The target was the bacterial RNA-binding protein KhpA.

Target sequence: MYDYTELVSYIVRSIVSKPDDVTVMLVEGDRTNRVEVRLAAEDVGKVIGRGGRNIDAIRSVVRAAALKNHDRVMVEIV

Starting nanobody, numbered sequentially along its chain: QVQLQESGGGLVQAGGSLRLSCKASGIILEDYFITWYRQAPGKERELVALIFDDDDTYTVDSVKGRFTISRDNVQNTVYLEMNNLKPEDTAVYYCNAGRGESTRGYWGQGTQVTVSS

This is the structural model for those sequences.
């Protein structure tokens, strides 16, 4: 499977203040795989962004890669 | 000295409602984004909701439509209104205050929510 965790990790580490606290894991599901992002609580707002603008942008990039690879992938902050 | 204190937890039957409070002293919550997390026994802590300093909000999909986060700047308090509670919502709920370029965040000690079926 394409490594969505490396893609998401690069983006998230680029915008947070504690990049060493970022963990990104792929959790395979029945129909949809989840990319779970764990990070310092103080950084959650930066990754989500006002109006969800940042998390939506991350999801759009991942969705484009998922369509190319015929995957169903959802990015979730946990 | 900065302190966050959660309250409002308790035992409730499925379908019920609770309102959690996160009251701050030593900081002005208006300047912070406030996050609610929860942690069930044997599980990792997970994000529930957050509110930005301009009152924009975000809730995770598993609680969307059931939980609402809000802020009262006069009382220096953030709330989590929880409706239609399910046994899966059973956890200790924590608030966190974070801001901007600061690496320092503040945590409360948590309040237990138990939802019986």
């Amino acid at each position: 499977m394409y490594d969505y965790t490396e893609l998401v990790s690069y983006i998230v580490r680029s915008i947070v203040s504690k990049p060493d606290d970022v963990t990104v894991m792929l959790v395979e599901g029945d129909r949809t795989n989840r990319v779970e992002v764990r990070l310092a609580a103080e950084d959650v707002g930066k990754v989500i962004g006002r109006g969800g603008r940042n998390i939506d942008a991350i999801r759009s990039v991942v969705r484009a890669a998922a369509l190319k690879n015929h995957d169903r992938v959802m990015v979730e902050i946990v | 000295q900065v302190q966050l204190q959660e309250s409002g937890g308790g035992l409730v039957q499925a379908g019920g409602s609770l309102r959690l409070s996160c009251k701050a002293s030593g900081i002005i919550l208006e300047d912070y984004f406030i996050t609610w997390y929860r942690q069930a026994p044997g599980k990792e802590r997970e994000l529930v909701a957050l509110i930005f300093d301009d009152d924009d909000t975000y809730t995770v999909d598993s609680v969307k439509g059931r939980f609402t986060i809000s802020r009262d700047n006069v009382q220096n308090t953030v709330y989590l209104e929880m409706n239609n509670l399910k046994p899966e919502d059973t956890a200790v709920y924590y608030c966190n205050a974070g801001r901007g370029e600061s690496t320092r965040g503040y945590w409360g000690q948590g309040t237990q929510v138990t939802v019986s079926s």

All structures and binding effects described here were computed, and none was measured.

Step 1 put arginine in place of Glu30 in the binder's CDR1 and leucine in place of Gly100 in CDR3. Glu30 had no stable contact, while Gly100 made a backbone hydrogen bond to target Lys46. Predicted affinity rose, and this design became the parent, the basis for further mutations and comparisons. Leu100 packed against target Gly45 and Lys46, binder Ser102 took up a backbone hydrogen bond to that lysine, and binder Phe52 reached target Ile48. Arg30 found no partner, so the leucine's added nonpolar surface was the likelier cause, although neither mutation was tested alone.

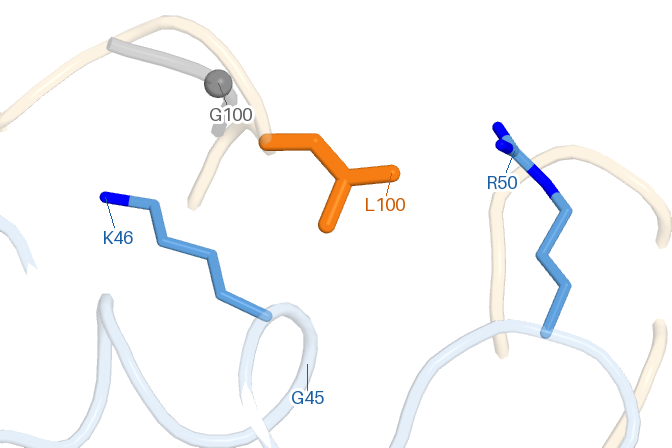
Leucine in place of Gly100 near target Gly45, Lys46 and Arg50, with the old residue gray, the new one orange and the target blue. The close-ups each come from a single predicted structure, whose polar contacts are dashed; the text counts only contacts that most of the models share.

Step 2 tried tyrosine in place of Phe52, a CDR2 residue lying against target Gly45, Ile48, Gly49 and Arg50. Predicted affinity held level, and the parent stayed. The tyrosine formed hydrogen bonds to the backbone of target Gly45 and Gly49, but both it and binder Leu50 lost contact with target Ile48. The polar gain may have been offset by poorer hydrophobic packing.

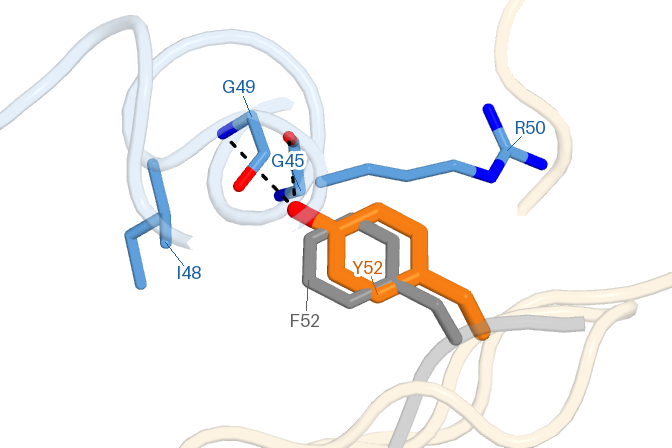
Tyrosine in place of Phe52, with target Gly45, Ile48, Gly49 and Arg50.

In step 3, lysine stood in place of Thr103, which in the parent rested on target Ser17. There was little change in predicted affinity, and threonine was retained. Lysine touched the same serine, and its charge apparently found nothing to pair with.

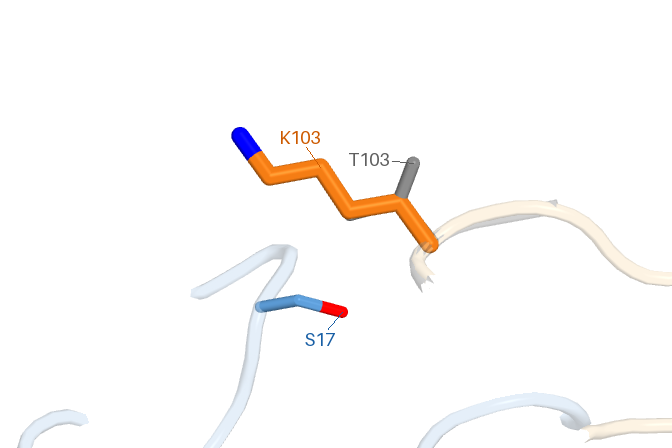
Lysine in place of Thr103, beside target Ser17.

Step 4 combined glycine in place of Ser102 with leucine in place of Thr103. The old residues contacted target Lys46 and Ser17, respectively. Predicted affinity stayed about the same, so neither mutation was kept. Both contacts survived, and binder Leu100 also reached target Arg50. The hydrogen bond from position 102 used the binder's backbone, which probably explained why glycine could serve.

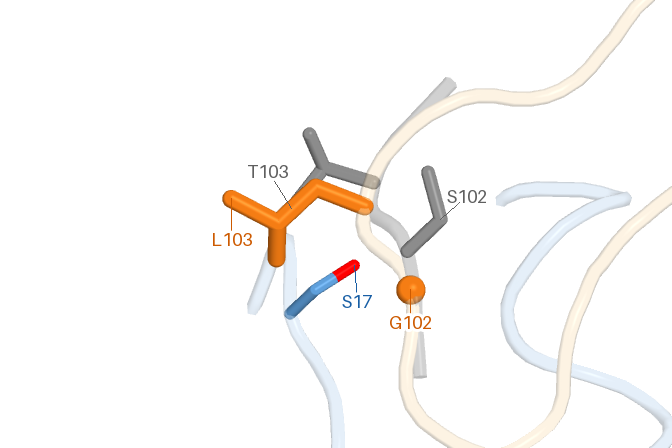
Glycine in place of Ser102 and leucine in place of Thr103, with target Ser17.

Step 5 introduced arginine in place of both Phe33 and Leu100, and asparagine in place of Gly105. Phe33 had packed against target Glu42 and Gly45, Leu100 against target Gly45 and Lys46, and Gly105 had grazed target Glu42. The combination left predicted affinity essentially unchanged and was dropped. Arg33 and Asn105 made only glancing contacts, and Arg100 sat near the like charge of target Arg50. Binder Asn96 lost its packing with target Ala41, and binder Ser102 its bond to target Lys46. A new hydrogen bond from binder Tyr58 to target Arg59 may have compensated.

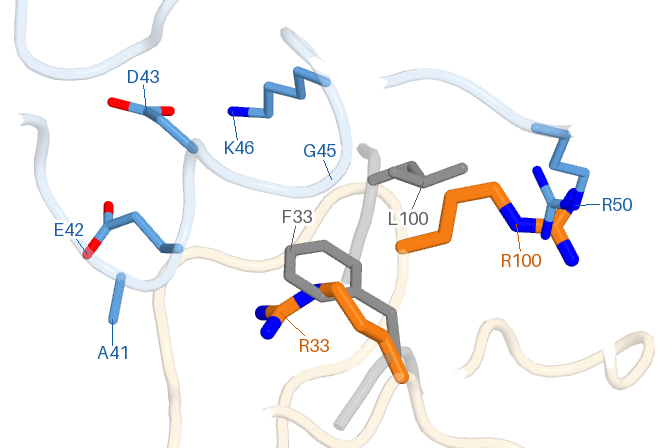
Arginine in place of Phe33 and Leu100, with target Ala41, Glu42, Asp43, Gly45, Lys46 and Arg50.

Step 6 put serine in place of Asp56, a CDR2 residue hydrogen-bonded to the backbone of target Gly51. Predicted affinity rose, and Ser56 entered the parent. Serine kept that bond, and binder Tyr58 gained one to target Arg59, although binder Asp54 lost its salt bridge with target Arg50. A small, neutral hydroxyl group may have satisfied the target loop at a lower cost in shed water than a carboxylate.

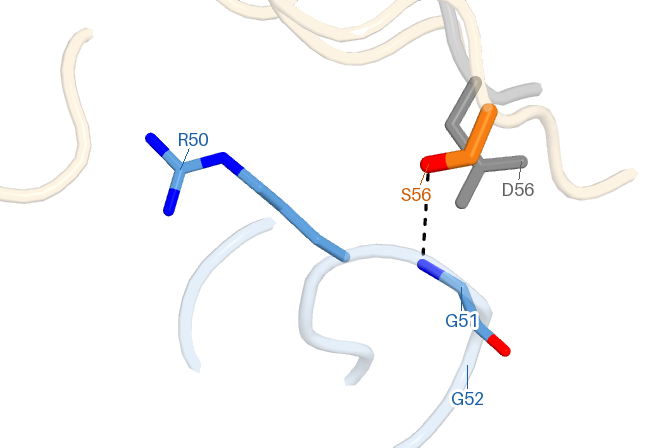
Serine in place of Asp56, with target Arg50, Gly51 and Gly52.

Step 7 tested asparagine in place of Asp54, which still leaned on target Arg50. Predicted affinity hardly moved, and aspartate remained. The similarly sized asparagine packed against the same arginine, suggesting that charge mattered little here once the salt bridge had gone.

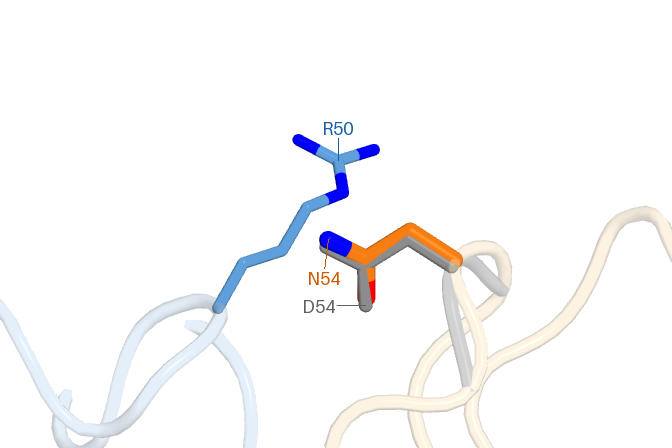
Asparagine in place of Asp54, beside target Arg50.

Step 8 paired aspartate in place of Thr103 with tyrosine in place of Arg104. Threonine had touched target Ser17, and arginine had only brushed target Glu42. With predicted affinity about equal, the parent was retained. The new residues repeated the old contacts, so these CDR3 positions seemed tolerant of quite different chemistry.

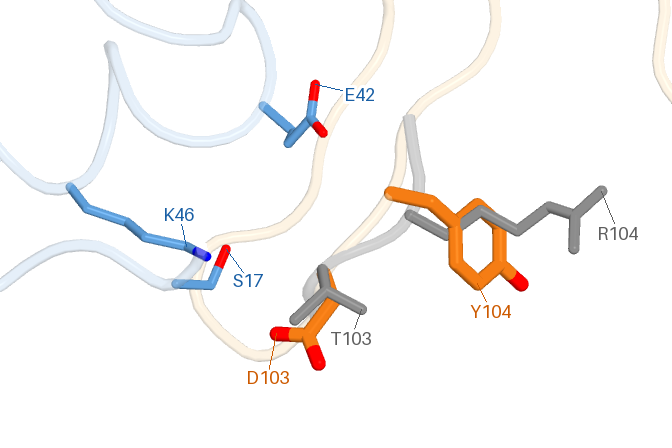
Aspartate in place of Thr103 and tyrosine in place of Arg104, with target Ser17, Glu42 and Lys46.

In step 9, isoleucine was tried in place of Phe33, whose ring lay against target Glu42 and Gly45. No clear shift in predicted affinity followed, and phenylalanine stayed. Isoleucine scarcely reached target Gly45, and binder Asn96, Ser102 and Thr103 lost contacts. The contacts did not explain why these losses cost so little.

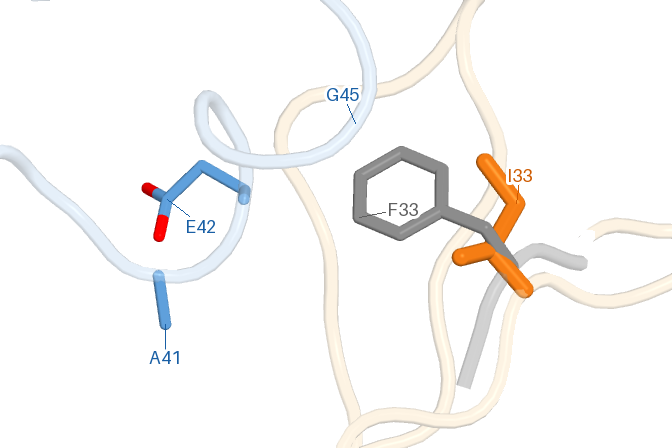
Isoleucine in place of Phe33, with target Ala41, Glu42 and Gly45.

Step 10 set isoleucine in place of Gly105, which had only skimmed target Glu42. The result was a rise in predicted affinity, and Ile105 was carried forward. It packed against that glutamate, and binder Asp61 gained a backbone hydrogen bond to target Glu76. Meanwhile binder Phe33, Asn96 and Ser102 lost contacts with target Glu42, Ala41 and Lys46, respectively. Filling the space beside the target helix plausibly outweighed those losses.

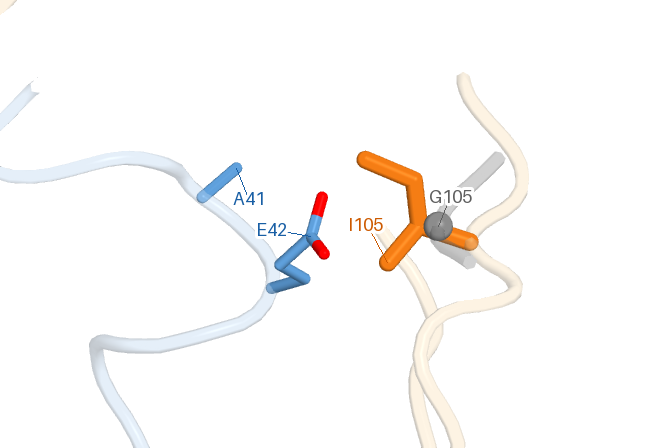
Isoleucine in place of Gly105, with target Ala41 and Glu42.

Step 11 put alanine in place of Ser56, the hydrogen-bond partner of the target's Gly51 backbone. Predicted affinity fell sharply, and serine was kept. Alanine made only faint contact with that glycine. Because the two side chains differ by just a hydroxyl group, the lost hydrogen bond was the likely cause.

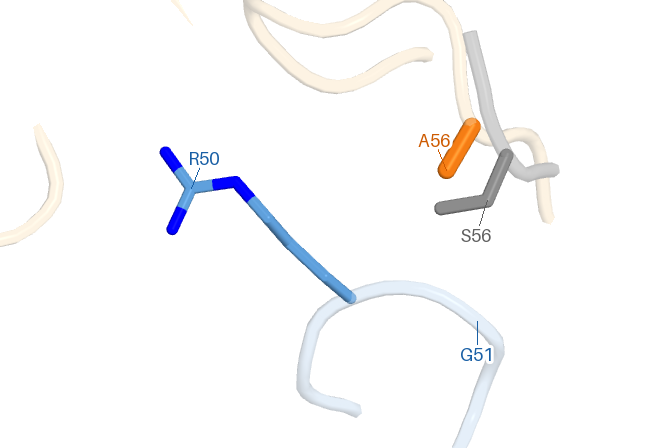
Alanine in place of Ser56, with target Arg50 and Gly51.

Step 12 tried isoleucine in place of Tyr58, which packed against target Ile48 and Ile55 and hydrogen-bonded to target Arg59. Predicted affinity fell, leaving the parent as it was. Of those partners, isoleucine kept only Ile48, and the bond from binder Asp61 to target Glu76 also disappeared. Hydrophobicity alone seemed insufficient without tyrosine's reach and polar tip.

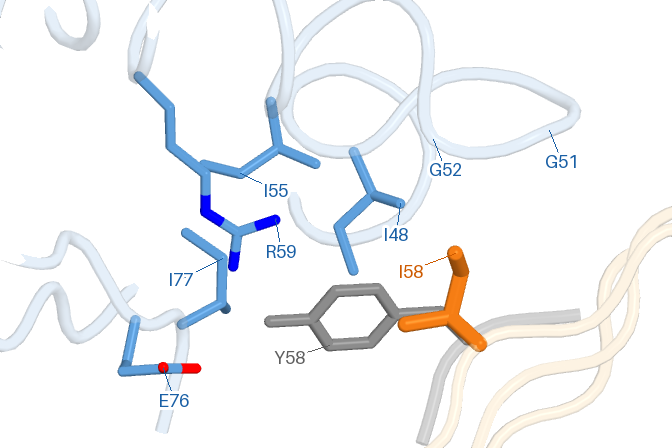
Isoleucine in place of Tyr58, with target residues including Ile48, Ile55 and Arg59.

In step 13, leucine went in place of Asp53, which formed a salt bridge with target Arg50. A fall in predicted affinity followed, and the mutation was discarded. Leucine made no lasting contact, and the binder was modelled in a different pose. The charge pair had probably helped to orient CDR2 on the target loop.

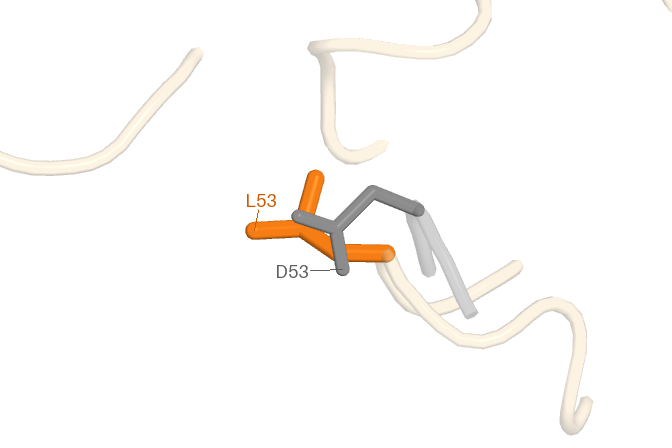
Leucine in place of Asp53, with the old binder laid onto the new pose.

Step 14 introduced tyrosine in place of Asp54, the neighboring residue resting on target Arg50. Predicted affinity fell steeply, and the parent stood. Tyrosine still packed against that arginine, so the contacts did not account for the loss. Since asparagine had been tolerated, bulk was a more plausible cause than loss of charge.

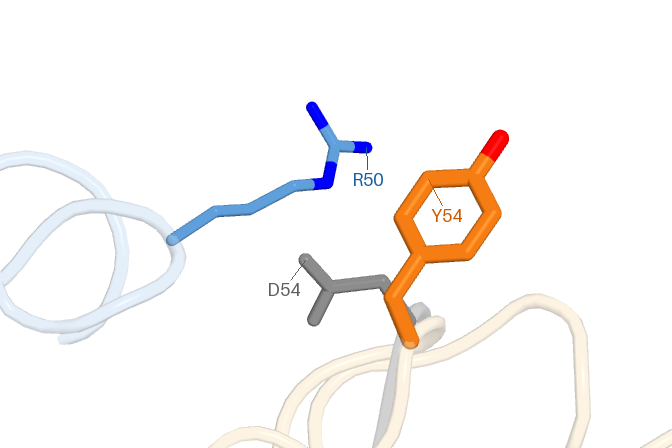
Tyrosine in place of Asp54, beside target Arg50.

Step 15 combined tyrosine in place of Phe33, alanine in place of Gly98 and serine in place of Ile105. Phe33 had touched target Gly45 and Ile105 target Glu42, while Gly98 had no consistent partner. Predicted affinity rose, and all three mutations passed into the parent. Tyr33 kept the ring's packing and hydrogen-bonded to the backbone of target Ala41, Glu42 and Gly45. Ala98 and Ser105 both packed against target Glu42, the serine adding a hydrogen bond. Binder Ser102 and Thr103 regained their contacts, while binder Asp61 lost its bond. Hydroxyl groups appeared to suit this polar stretch of helix, but no single mutation could be credited.

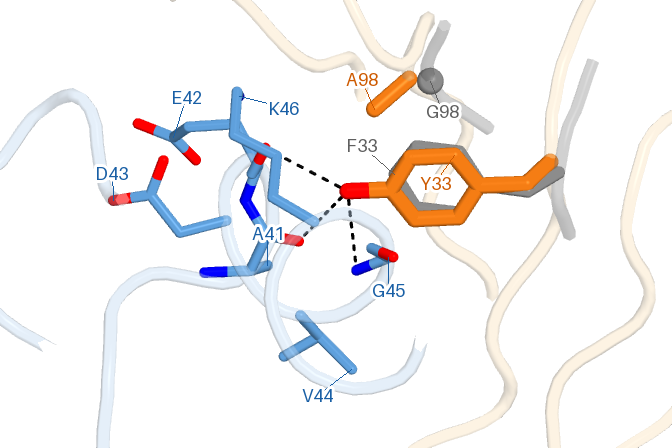
Tyrosine in place of Phe33 and alanine in place of Gly98, with target Ala41 through Lys46.

Step 16 tested aspartate in place of Glu101, which had no regular contact with the target. Predicted affinity was much the same, and glutamate stayed. Aspartate likewise found no partner, as might be expected of a shorter side chain with the same charge, although binder Leu100 regained contact with target Lys46.

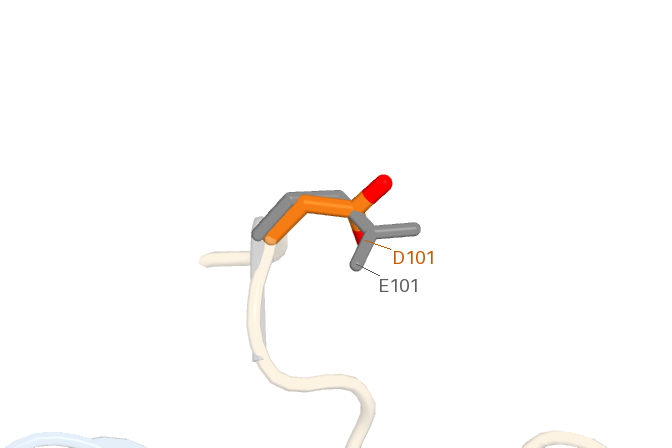
Aspartate in place of Glu101, with no target residue close enough to draw.

Step 17 brought asparagine in place of Ser56 and valine in place of Ala98. Serine had bonded to the backbone of target Gly51, and alanine had rested on target Glu42. Predicted affinity fell, and neither mutation was adopted. Val98 kept its contact, but Asn56 lost the hydrogen bond. Binder Leu100 and Thr103 slipped off target Arg50 and Ser17, although binder Asp54 recovered its salt bridge. The missing bond at position 56 echoed step 11, but valine's bulk may also have contributed.

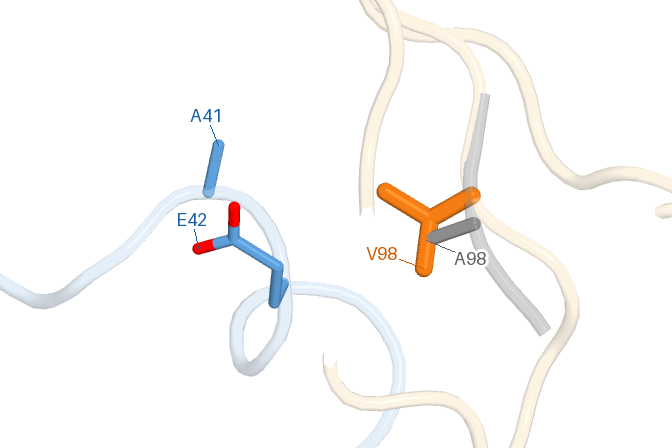
Valine in place of Ala98, with target Ala41 and Glu42.

Step 18 put phenylalanine in place of Leu29, a CDR1 residue with no persistent target contact. Predicted affinity remained level, and leucine was retained. The ring made no stable contact either, presumably because this position lay outside the interface.

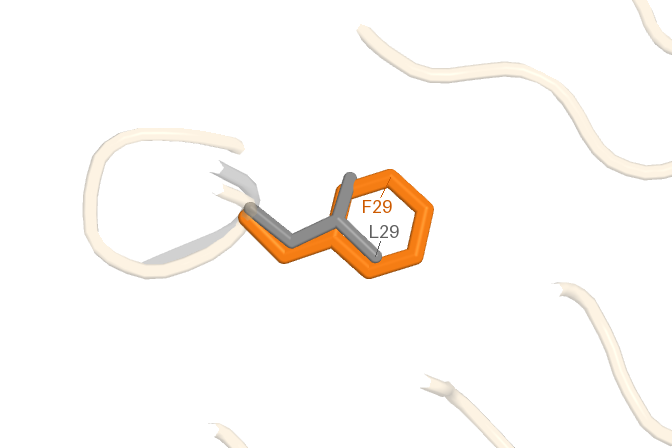
Phenylalanine in place of Leu29, with no target residue close enough to draw.

The best design was the parent from step 15, with a predicted affinity far above that of the start and a confidently modelled interface. It carried the new residues Arg30, Tyr33, Ser56, Ala98, Leu100 and Ser105.

Final sequence: QVQLQESGGGLVQAGGSLRLSCKASGIILRDYYITWYRQAPGKERELVALIFDDDSTYTVDSVKGRFTISRDNVQNTVYLEMNNLKPEDTAVYYCNAARLESTRSYWGQGTQVTVSS

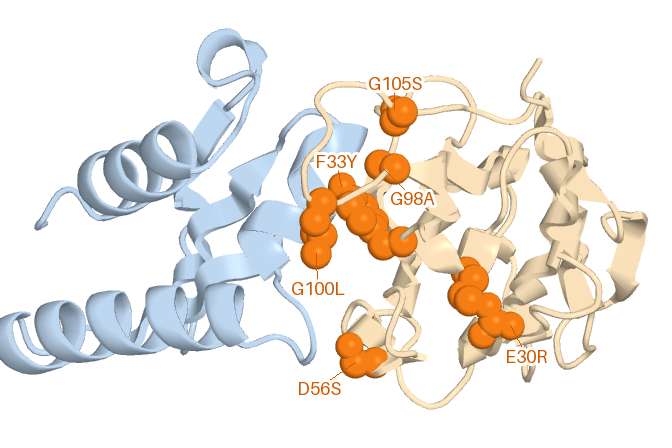
The final complex, with the target pale blue, the binder pale orange and the side chains that differ from the start as orange spheres.

The predictions favored a binder whose CDR2 matched the target surface around Arg50. That meant a small hydroxyl side chain at binder position 56 for the backbone of target Gly51, an acid at 53 for target Arg50, a compact residue at 54, and tyrosine at 58 to span target Ile48 and Arg59. Either phenylalanine or tyrosine served at 52. Along the target helix beginning at Ala41, the favored binder combination was tyrosine at 33, alanine at 98, serine at 105 and leucine at 100. Binder framework residues Tyr37, Glu44, Arg45, Leu47 and Trp107 supplied further contacts but were never varied.

The predictions disfavored losing the hydrogen bond at binder position 56, replacing the acid at 53 or the tyrosine at 58 with an aliphatic side chain, and placing a large ring at 54. The mutations tried at binder positions 29 and 101 to 104 offered no predicted gain.